The target is a thiol peroxidase from Spiroplasma, or possibly one domain of it.

Target sequence: MLQLTIKGKPVHIKNEIIKVGDTLSFSAVNKKMDNMNLEQFNNKFKIISSVPSIDTKTCALQTIHFNKEATKLKDLVIITISKDLPFAQSRFCEKLKMNNNFHIWSDYRNNENNFSNTTNLLIDEIQLLARTISIVDKNNKVIYLQIVKEVTLEPNYDEVLKFIKTLT

Starting binder, an 80-residue minibinder: MEELTDEEVEKFKRFFREAGLEEAVEEIERGGGSKGLMDIIARMEPNATVEEVRETLAAGEEKPEQMIEMLREAYRAIQQ

Folding the sequences together gives this model.
């Protein structure tokens, strides 16, 4: 059982979460309700950002922090995933231009192959995803994982960017 | 503030019926159509706008099986 906080109040992940060294495979959906999986990005490194809910602030922060690396490296994809329904995915970058390497996926399905069940990153009390950043390699092996302990705070983006530079 | 049209509401009701969710259709009707539908949607996805719902309806018309599955999962999740 992993303990996190939301505004200082304890919340929990019940099961053992995904770890560095695990191979990640899951299904999700995009804004147009297409089925999505990581196989469409084979041969690319992938940053997978889970968030409790999608909003325009997340889009702006990810654009600011990852834009240089995303435009420079054709082999890098950024995927943001939450339990929000497709209804909400327009919120993510409505006023910002996204390049082809930024993707917004929904984990609304409750099946064995969804993101929540394959990573165990669901916060039990609120049934929303923890705020995390993982990086998987070209074969979808997890090579980096950061979990934000206080869910309302932003990730340490500098740590993520330093790690990404070791890949190039 | 724009509302969903009666035609858009009827299309959503058909998706809910195809998902086997007659309770949702009844809620929509009791709530006066557009308002009733938006009340259900807000429980599934807080702060959903009419424009977001209209976009989802368009996507659902192109992929009806996925729309039906989504509505079934989301409505089941708000039923306790």
């Amino acid at each position: 059982m992993l303990q996190l906080t939301i505004k200082g109040k304890p919340v929990h992940i019940k099961n053992e979460i995904i770890k560095v060294g695990d191979t990640l495979s899951f299904s999700a959906v995009n804004k147009k309700m297409d089925n999505m999986n990581l196989e469409q990005f084979n041969n690319k490194f992938k940053i997978i950002s889970s968030v409790p809910s999608i909003d325009t602030k997340t889009c702006a922060l990810q654009t600011i922090h990852f834009n240089k690396e995303a435009t420079k490296l054709k082999d890098l994809v950024i995927i943001t995933i939450s339990k929000d329904l497709p209804f909400a995915q327009s919120r993510f970058c409505e006023k910002l231009k996204m390049n082809n390497n930024f993707h917004i996926w929904s984990d609304y399905r409750n099946n064995e192959n969804n993101f929540s069940n394959t990573t165990n990153l669901l916060i039990d009390e609120i049934q929303l995803l923890a705020r995390t950043i993982s990086i998987v390699d070209k074969n979808n092996k997890v090579i980096y994982l950061q979990i934000v302990k206080e869910v309302t705070l932003e990730p340490n983006y500098d740590e993520v960017l330093k790690f990404i530079k070791t890949l190039t | 503030m724009e509302e969903l049209t009666d035609e858009e509401v009827e299309k959503f009701k058909r998706f809910f019926r195809e998902a086997g969710l007659e309770e949702a259709v009844e809620e929509i009707e009791r709530g006066g159509g557009s308002k009733g539908l938006m009340d259900i949607i807000a429980r599934m996805e807080p702060n959903a706008t009419v424009e977001e719902v209209r976009e989802t309806l368009a996507a659902g018309e192109e992929k009806p099986e996925q729309m039906i599955e989504m509505l079934r999962e989301a409505y089941r999740a708000i039923q306790q």

The site spans the target's helical stretch from Pro86 to Glu94, the strand residues Met33 and Asp34, and neighbouring loops. Met33, Leu85, Pro86, Phe87 and Tyr108 offer a largely nonpolar surface, bordered by charged residues such as Asp34, Arg91 and Arg109. All structures and outcomes here are computed, and real binding may differ.

The first step makes the binder replacements p.Glu45Asn and p.Met70Thr, and predicted recognition of the target is far poorer. In the starting design, the loop residue Glu45 forms a salt bridge with target Arg91, while Met70 in helix 5 rests against target Met33, Pro86, Phe87 and Tyr108. Asparagine has no charge and threonine has less reach, so both interactions probably suffer. The variant has no reliable pose in which to check this.

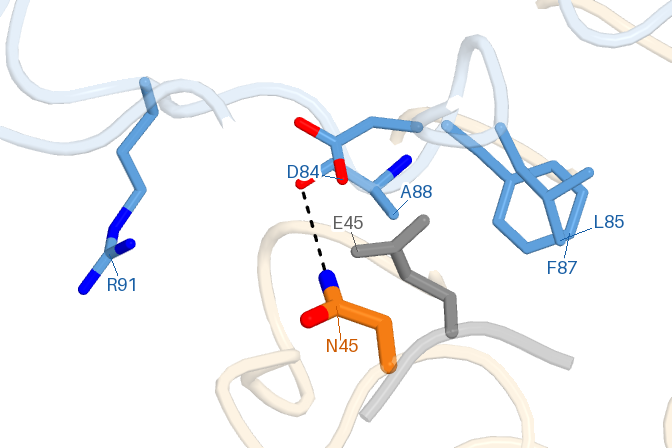
Position 45 with p.Glu45Asn beside target Leu85, Phe87 and Arg91, with the old side chain gray, the new one orange and target residues blue. These views use one predicted model apiece and draw its polar contacts as dashes; the discussion ignores those that don't recur across predictions.

Against the target, the p.Glu45Met and p.Gln66Glu variant is predicted to perform far worse than the best design so far, still the starting one. Methionine could pack against target Leu85 and Phe87 as Glu45 does, but cannot pair with Arg91. Glu66 puts a charge where glutamine lies against target Met33. Either change may be costly, and the binder's placement is uncertain.

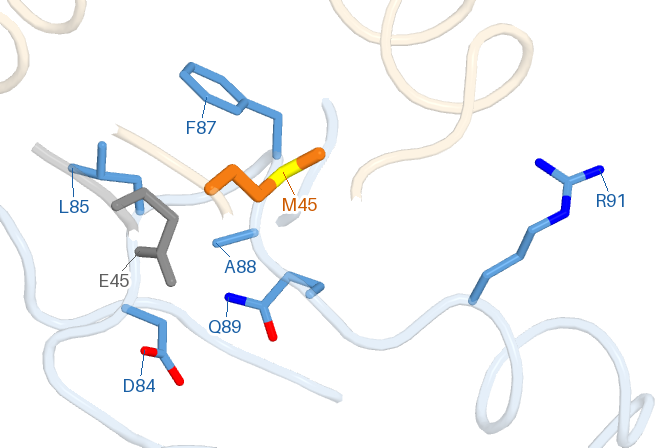
The p.Glu45Met replacement with target Leu85, Phe87 and Arg91.

Here p.Glu45Arg, p.Thr56Ser and p.Glu73Asp together lower predicted binding. No dependable pose emerges, but arginine would set a positive charge beside target Arg91. The other replacements shorten side chains that touch target rings, Thr56 on Phe87 and Glu73 on Tyr108, and may loosen that packing.

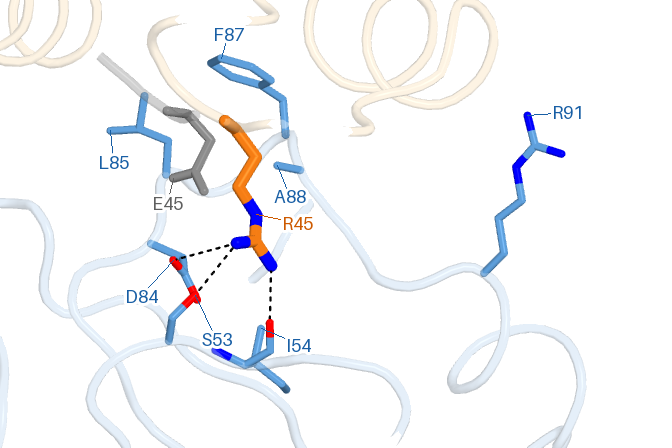
The p.Glu45Arg replacement among target Asp84, Phe87 and Arg91.

The next step combines p.Ile41Trp, p.Pro46Asp and p.Lys63Asn, which hurt modelled binding. Tryptophan may be too bulky where Ile41 meets target Phe87. Losing Pro46 could relax a loop whose backbone hydrogen-bonds to target Arg91, and Asn63 cannot keep the lysine's salt bridge to target Asp34. The pose is unresolved, and the blame cannot be divided.

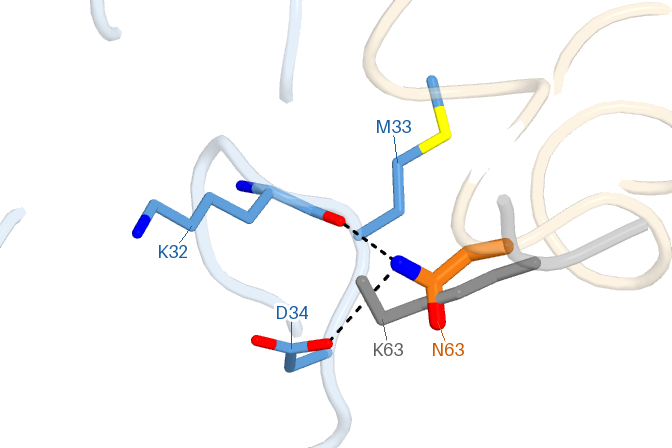
The p.Lys63Asn replacement near target Lys32, Met33 and Asp34.

After p.Met44Asp, p.Glu45Gln and p.Ala74Ile, computed binding moves downward relative to the best design so far. Glutamine keeps the length of Glu45 without the charge that attracts target Arg91. Met44 only grazes target Leu85 and Ala74 sits against it, so the other replacements bring a charge and extra bulk toward that leucine. These are plausible costs, though there is no trustworthy pose to confirm them.

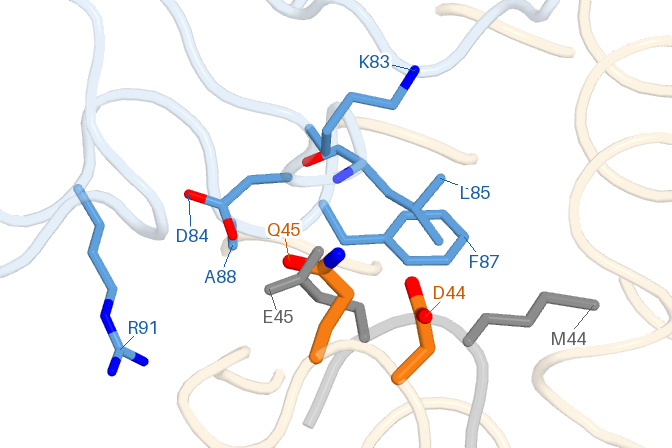
The p.Glu45Gln and p.Met44Asp replacements with target Leu85, Phe87 and Arg91.

With p.Lys63Gln, p.Glu69Asp and p.Met70Ala, the best design so far is expected to remain the better binder by a wide margin. The variant finds no convincing position on the target. Gln63 gives up the charge pairing with target Asp34, Asp69 may fall short of target Arg109, and Ala70 probably leaves a gap over the nonpolar patch that methionine covers.

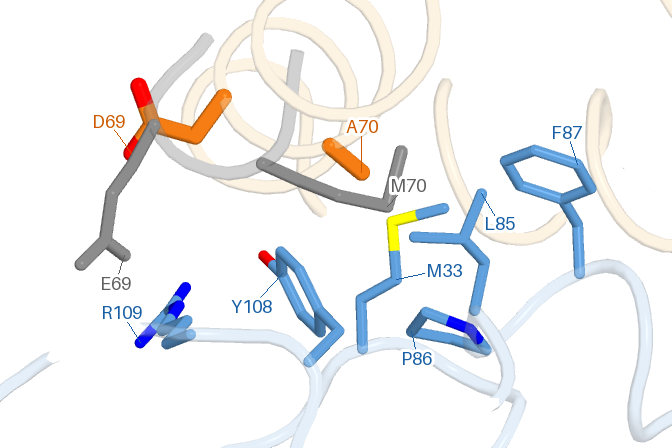
The p.Met70Ala and p.Glu69Asp replacements facing target Met33, Phe87, Tyr108 and Arg109.

In the p.Asn47Trp, p.Lys63Tyr and p.Glu73Asn variant, predicted recognition is much poorer. Large rings replace loop residues that make polar contacts, Asn47 through its backbone to target Arg91 and Lys63 to target Lys32 and Asp34. The rings may fit these edges badly. Without a credible pose, the effect of Asn73 near target Tyr108 is unknown.

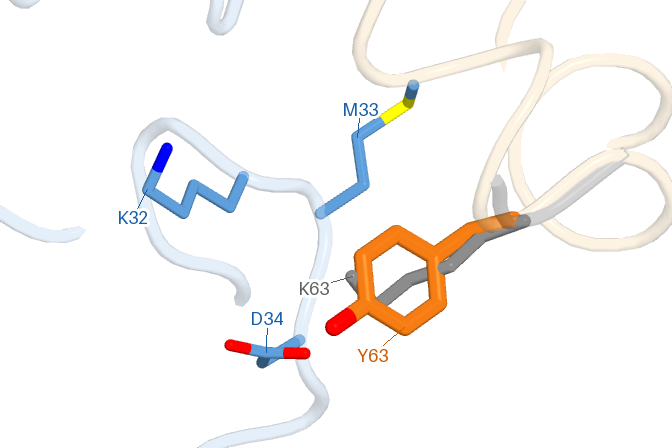
The p.Lys63Tyr variant laid onto the earlier design's pose, beside target Lys32, Met33 and Asp34.

The variant with p.Glu45Asp, p.Gln66Asn and p.Ala77Arg is predicted to perform better than the best design so far. Asp45 keeps the salt bridge to target Arg91 and the packing on Phe87 and Ala88, and no longer lies near the like-charged Asp84. Asn66 stays against target Met33 and adds hydrogen bonds to its backbone and to Asn35, Tyr108 and Arg109. Arg77 reaches the backbone of target Lys83 and leans on Leu85, where alanine made no steady contact. The gains apparently outweigh some losses, including binder Ile41's contact with target Phe87. All three replacements are carried forward.

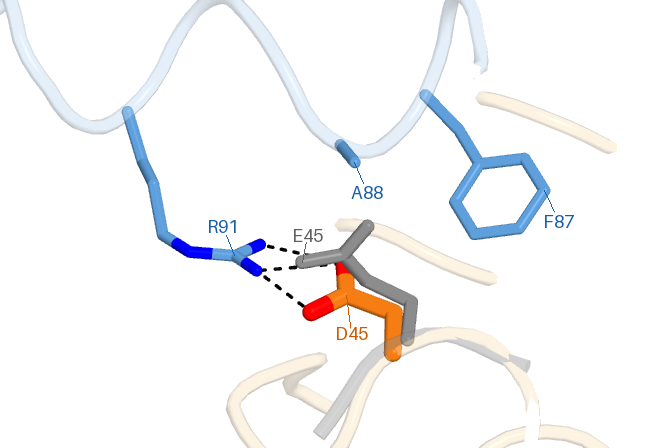
The p.Glu45Asp replacement with target Phe87, Ala88 and Arg91, the old binder laid onto the new pose.

Next, p.Thr56Val and p.Lys63Asn raise predicted binding greatly. Valine has threonine's shape with a methyl in place of the hydroxyl, which should suit a nonpolar surface, and it touches target Pro86 as well as Phe87. Asn63 trades the salt bridge with target Asp34 for a hydrogen bond, so that charge pair appears dispensable. Elsewhere, binder Ile41 regains target Phe87 while Met70 loses it, and Asp45 hydrogen-bonds to the backbone of target Ala88 but nears the like-charged Asp55. Both replacements are kept. Asn63 also featured in an earlier losing combination, which shows how little a group's result says about one member.

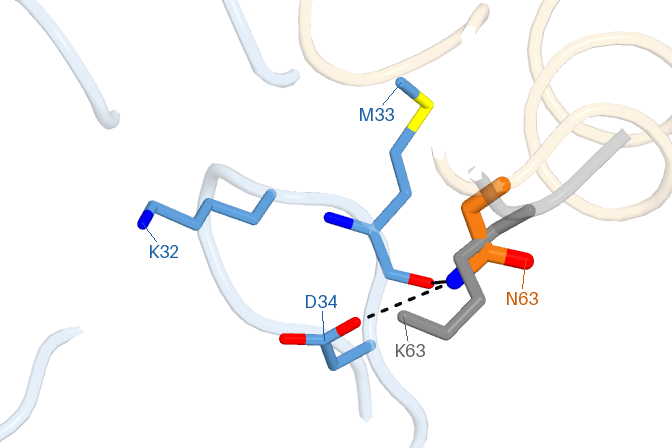
The p.Lys63Asn replacement alongside target Lys32, Met33 and Asp34.

A step with p.Ile41Val, p.Met70Phe and p.Glu73Asn helps modelled binding. Phe70 keeps methionine's contacts with target Met33, Pro86 and Tyr108 and extends to Leu85 and Phe87, suggesting that a broad ring fills this patch more fully. Val41 still touches target Phe87. Asn73 stays on target Tyr108, and its hydrogen bond to Asn110 goes to the backbone. Binder Met44 and Glu52 also settle against target Phe87, while Val56 leaves Pro86 and Asn63 lets go of Asp34. The three replacements join the best design so far, with the credit shared.

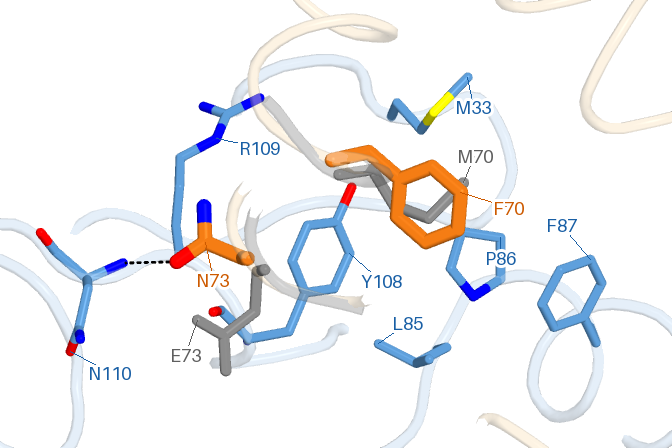
The p.Met70Phe and p.Glu73Asn replacements against target Met33, Leu85, Phe87, Tyr108 and Asn110.

Following p.Glu52Trp, p.Val53Glu and p.Ala59Tyr, all in helix 4, computed binding moves sharply downward. Trp52 cannot form glutamate's salt bridge with target Arg91, Glu53 puts a charge where valine touches target Phe87, and Tyr59 needs much more room than alanine beside target Lys32. Any of these could explain the lack of a settled pose.

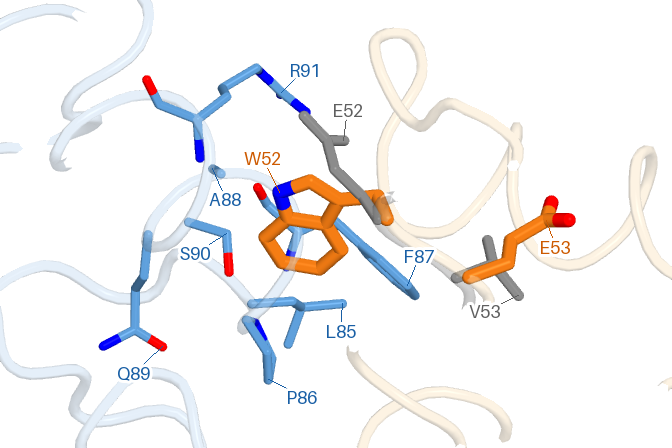
The p.Glu52Trp and p.Val53Glu variant laid onto the earlier design's pose, near target Phe87 and Arg91.

If p.Ala59Pro and p.Phe70Tyr go in, the best design so far is expected to stay far ahead. Proline is likely to disturb helix 4 where it meets target Lys32. Tyrosine adds a hydroxyl that may find neither room nor a partner in the target's nonpolar patch. The pose is doubtful, and the two effects cannot be separated.

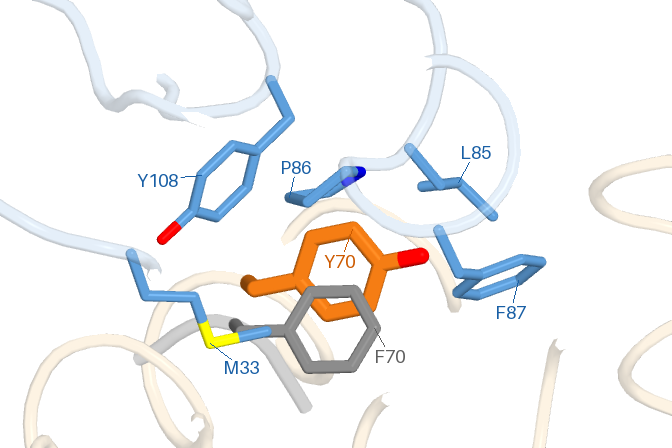
The p.Phe70Tyr replacement amid target Met33, Leu85, Pro86, Phe87 and Tyr108.

In the p.Val41Leu and p.Glu52Trp variant, predicted recognition is far poorer, with no reliable placement. Leucine changes the shape presented to target Phe87, and tryptophan again removes a salt bridge to target Arg91. Trp52 is common to two heavy losses, which makes it a suspect, although it is never tested alone.

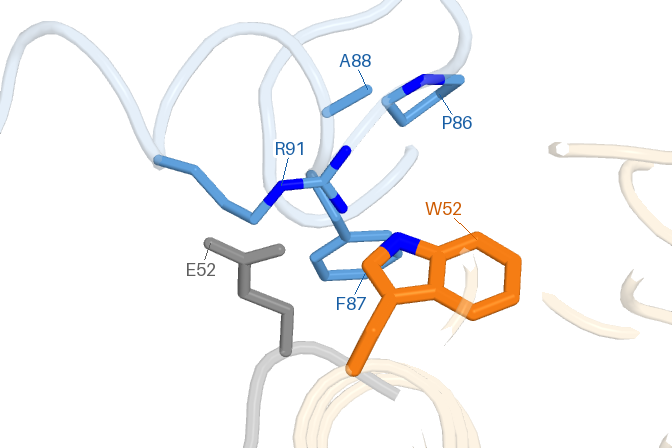
The p.Glu52Trp replacement near target Pro86, Phe87, Ala88 and Arg91.

The p.Asp45Gln, p.Val56Thr and p.Asn73Glu variant is predicted to perform much worse than the best design so far. Gln45 still touches target Phe87 and hydrogen-bonds to the backbone of Leu85, but the Arg91 salt bridge and the bond to Ala88 are gone. Thr56 keeps target Phe87 but loses Met33, and Glu73 keeps target Tyr108 but loses Asn110. Binder Ala48 also leaves target Phe87. The decline probably reflects these losses together.

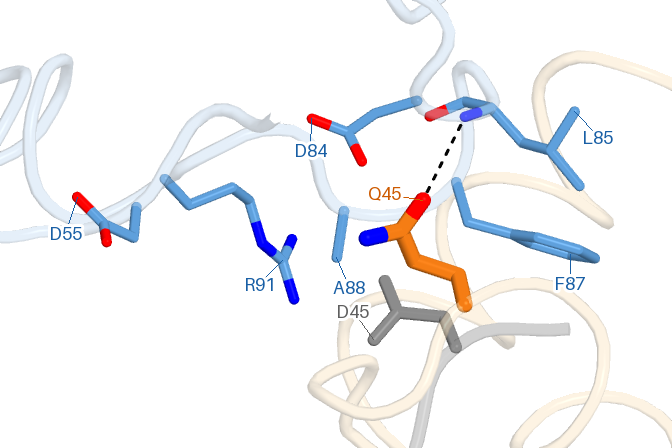
The p.Asp45Gln replacement with target Asp55, Leu85, Phe87, Ala88 and Arg91.

Here p.Asn66Ala, p.Met67Phe and p.Phe70Arg lower predicted binding steeply, and the binder adopts a different pose. All three positions leave target Met33. Ala66 merely brushes target Gln127, Phe67 moves onto Leu85, and Arg70 lies against Leu85 and the like-charged Lys83, hydrogen-bonding to the latter's backbone. Losing both the central ring and the asparagine's hydrogen bond probably unseats helix 5.

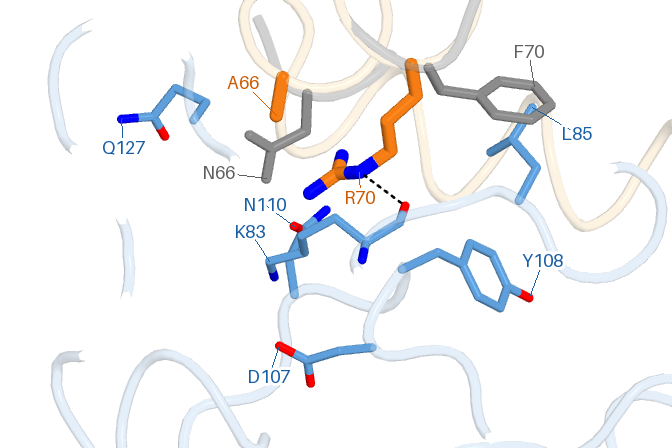
The p.Phe70Arg and p.Asn66Ala replacements with target Lys83, Leu85, Tyr108 and Gln127, the old binder laid onto the new pose.

The best design overall carries p.Ile41Val, p.Glu45Asp, p.Thr56Val, p.Lys63Asn, p.Gln66Asn, p.Met70Phe, p.Glu73Asn and p.Ala77Arg. It is predicted to bind far better than the starting design, with a confidently modelled interface.

Final sequence: MEELTDEEVEKFKRFFREAGLEEAVEEIERGGGSKGLMDIVARMDPNATVEEVREVLAAGEENPENMIEFLRNAYRRIQQ

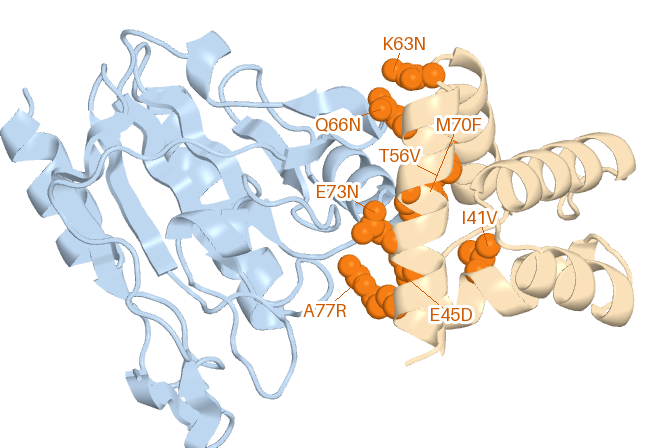
The whole final complex, with the target pale blue, the binder pale orange and side chains that differ from the start as orange spheres.

The predictions favor a binder that covers the target's nonpolar patch closely, bearing in mind that no replacement is tested alone. Phenylalanine at binder position 70 spans target Met33, Leu85, Pro86, Phe87 and Tyr108. Valines at 41, 53 and 56, with Met44 and Ala48, surround target Phe87, while Met67 covers Met33 and Ala74 meets Leu85.

Around this core, the predictions favor acidic residues at binder positions 45 and 52 for target Arg91, and Glu69 for target Arg109. Binder Asn66, Asn73 and Arg77 supply hydrogen bonds to the target backbone at Met33, Asn110 and Lys83. Position 63 does not appear to need a positive charge. The changes to avoid, judging by the losing combinations, are a neutral or positive residue at 45, a small, charged or hydroxyl-bearing one at 70, tryptophan at 41 or 52, a charge at 53, and proline or a large ring at 59.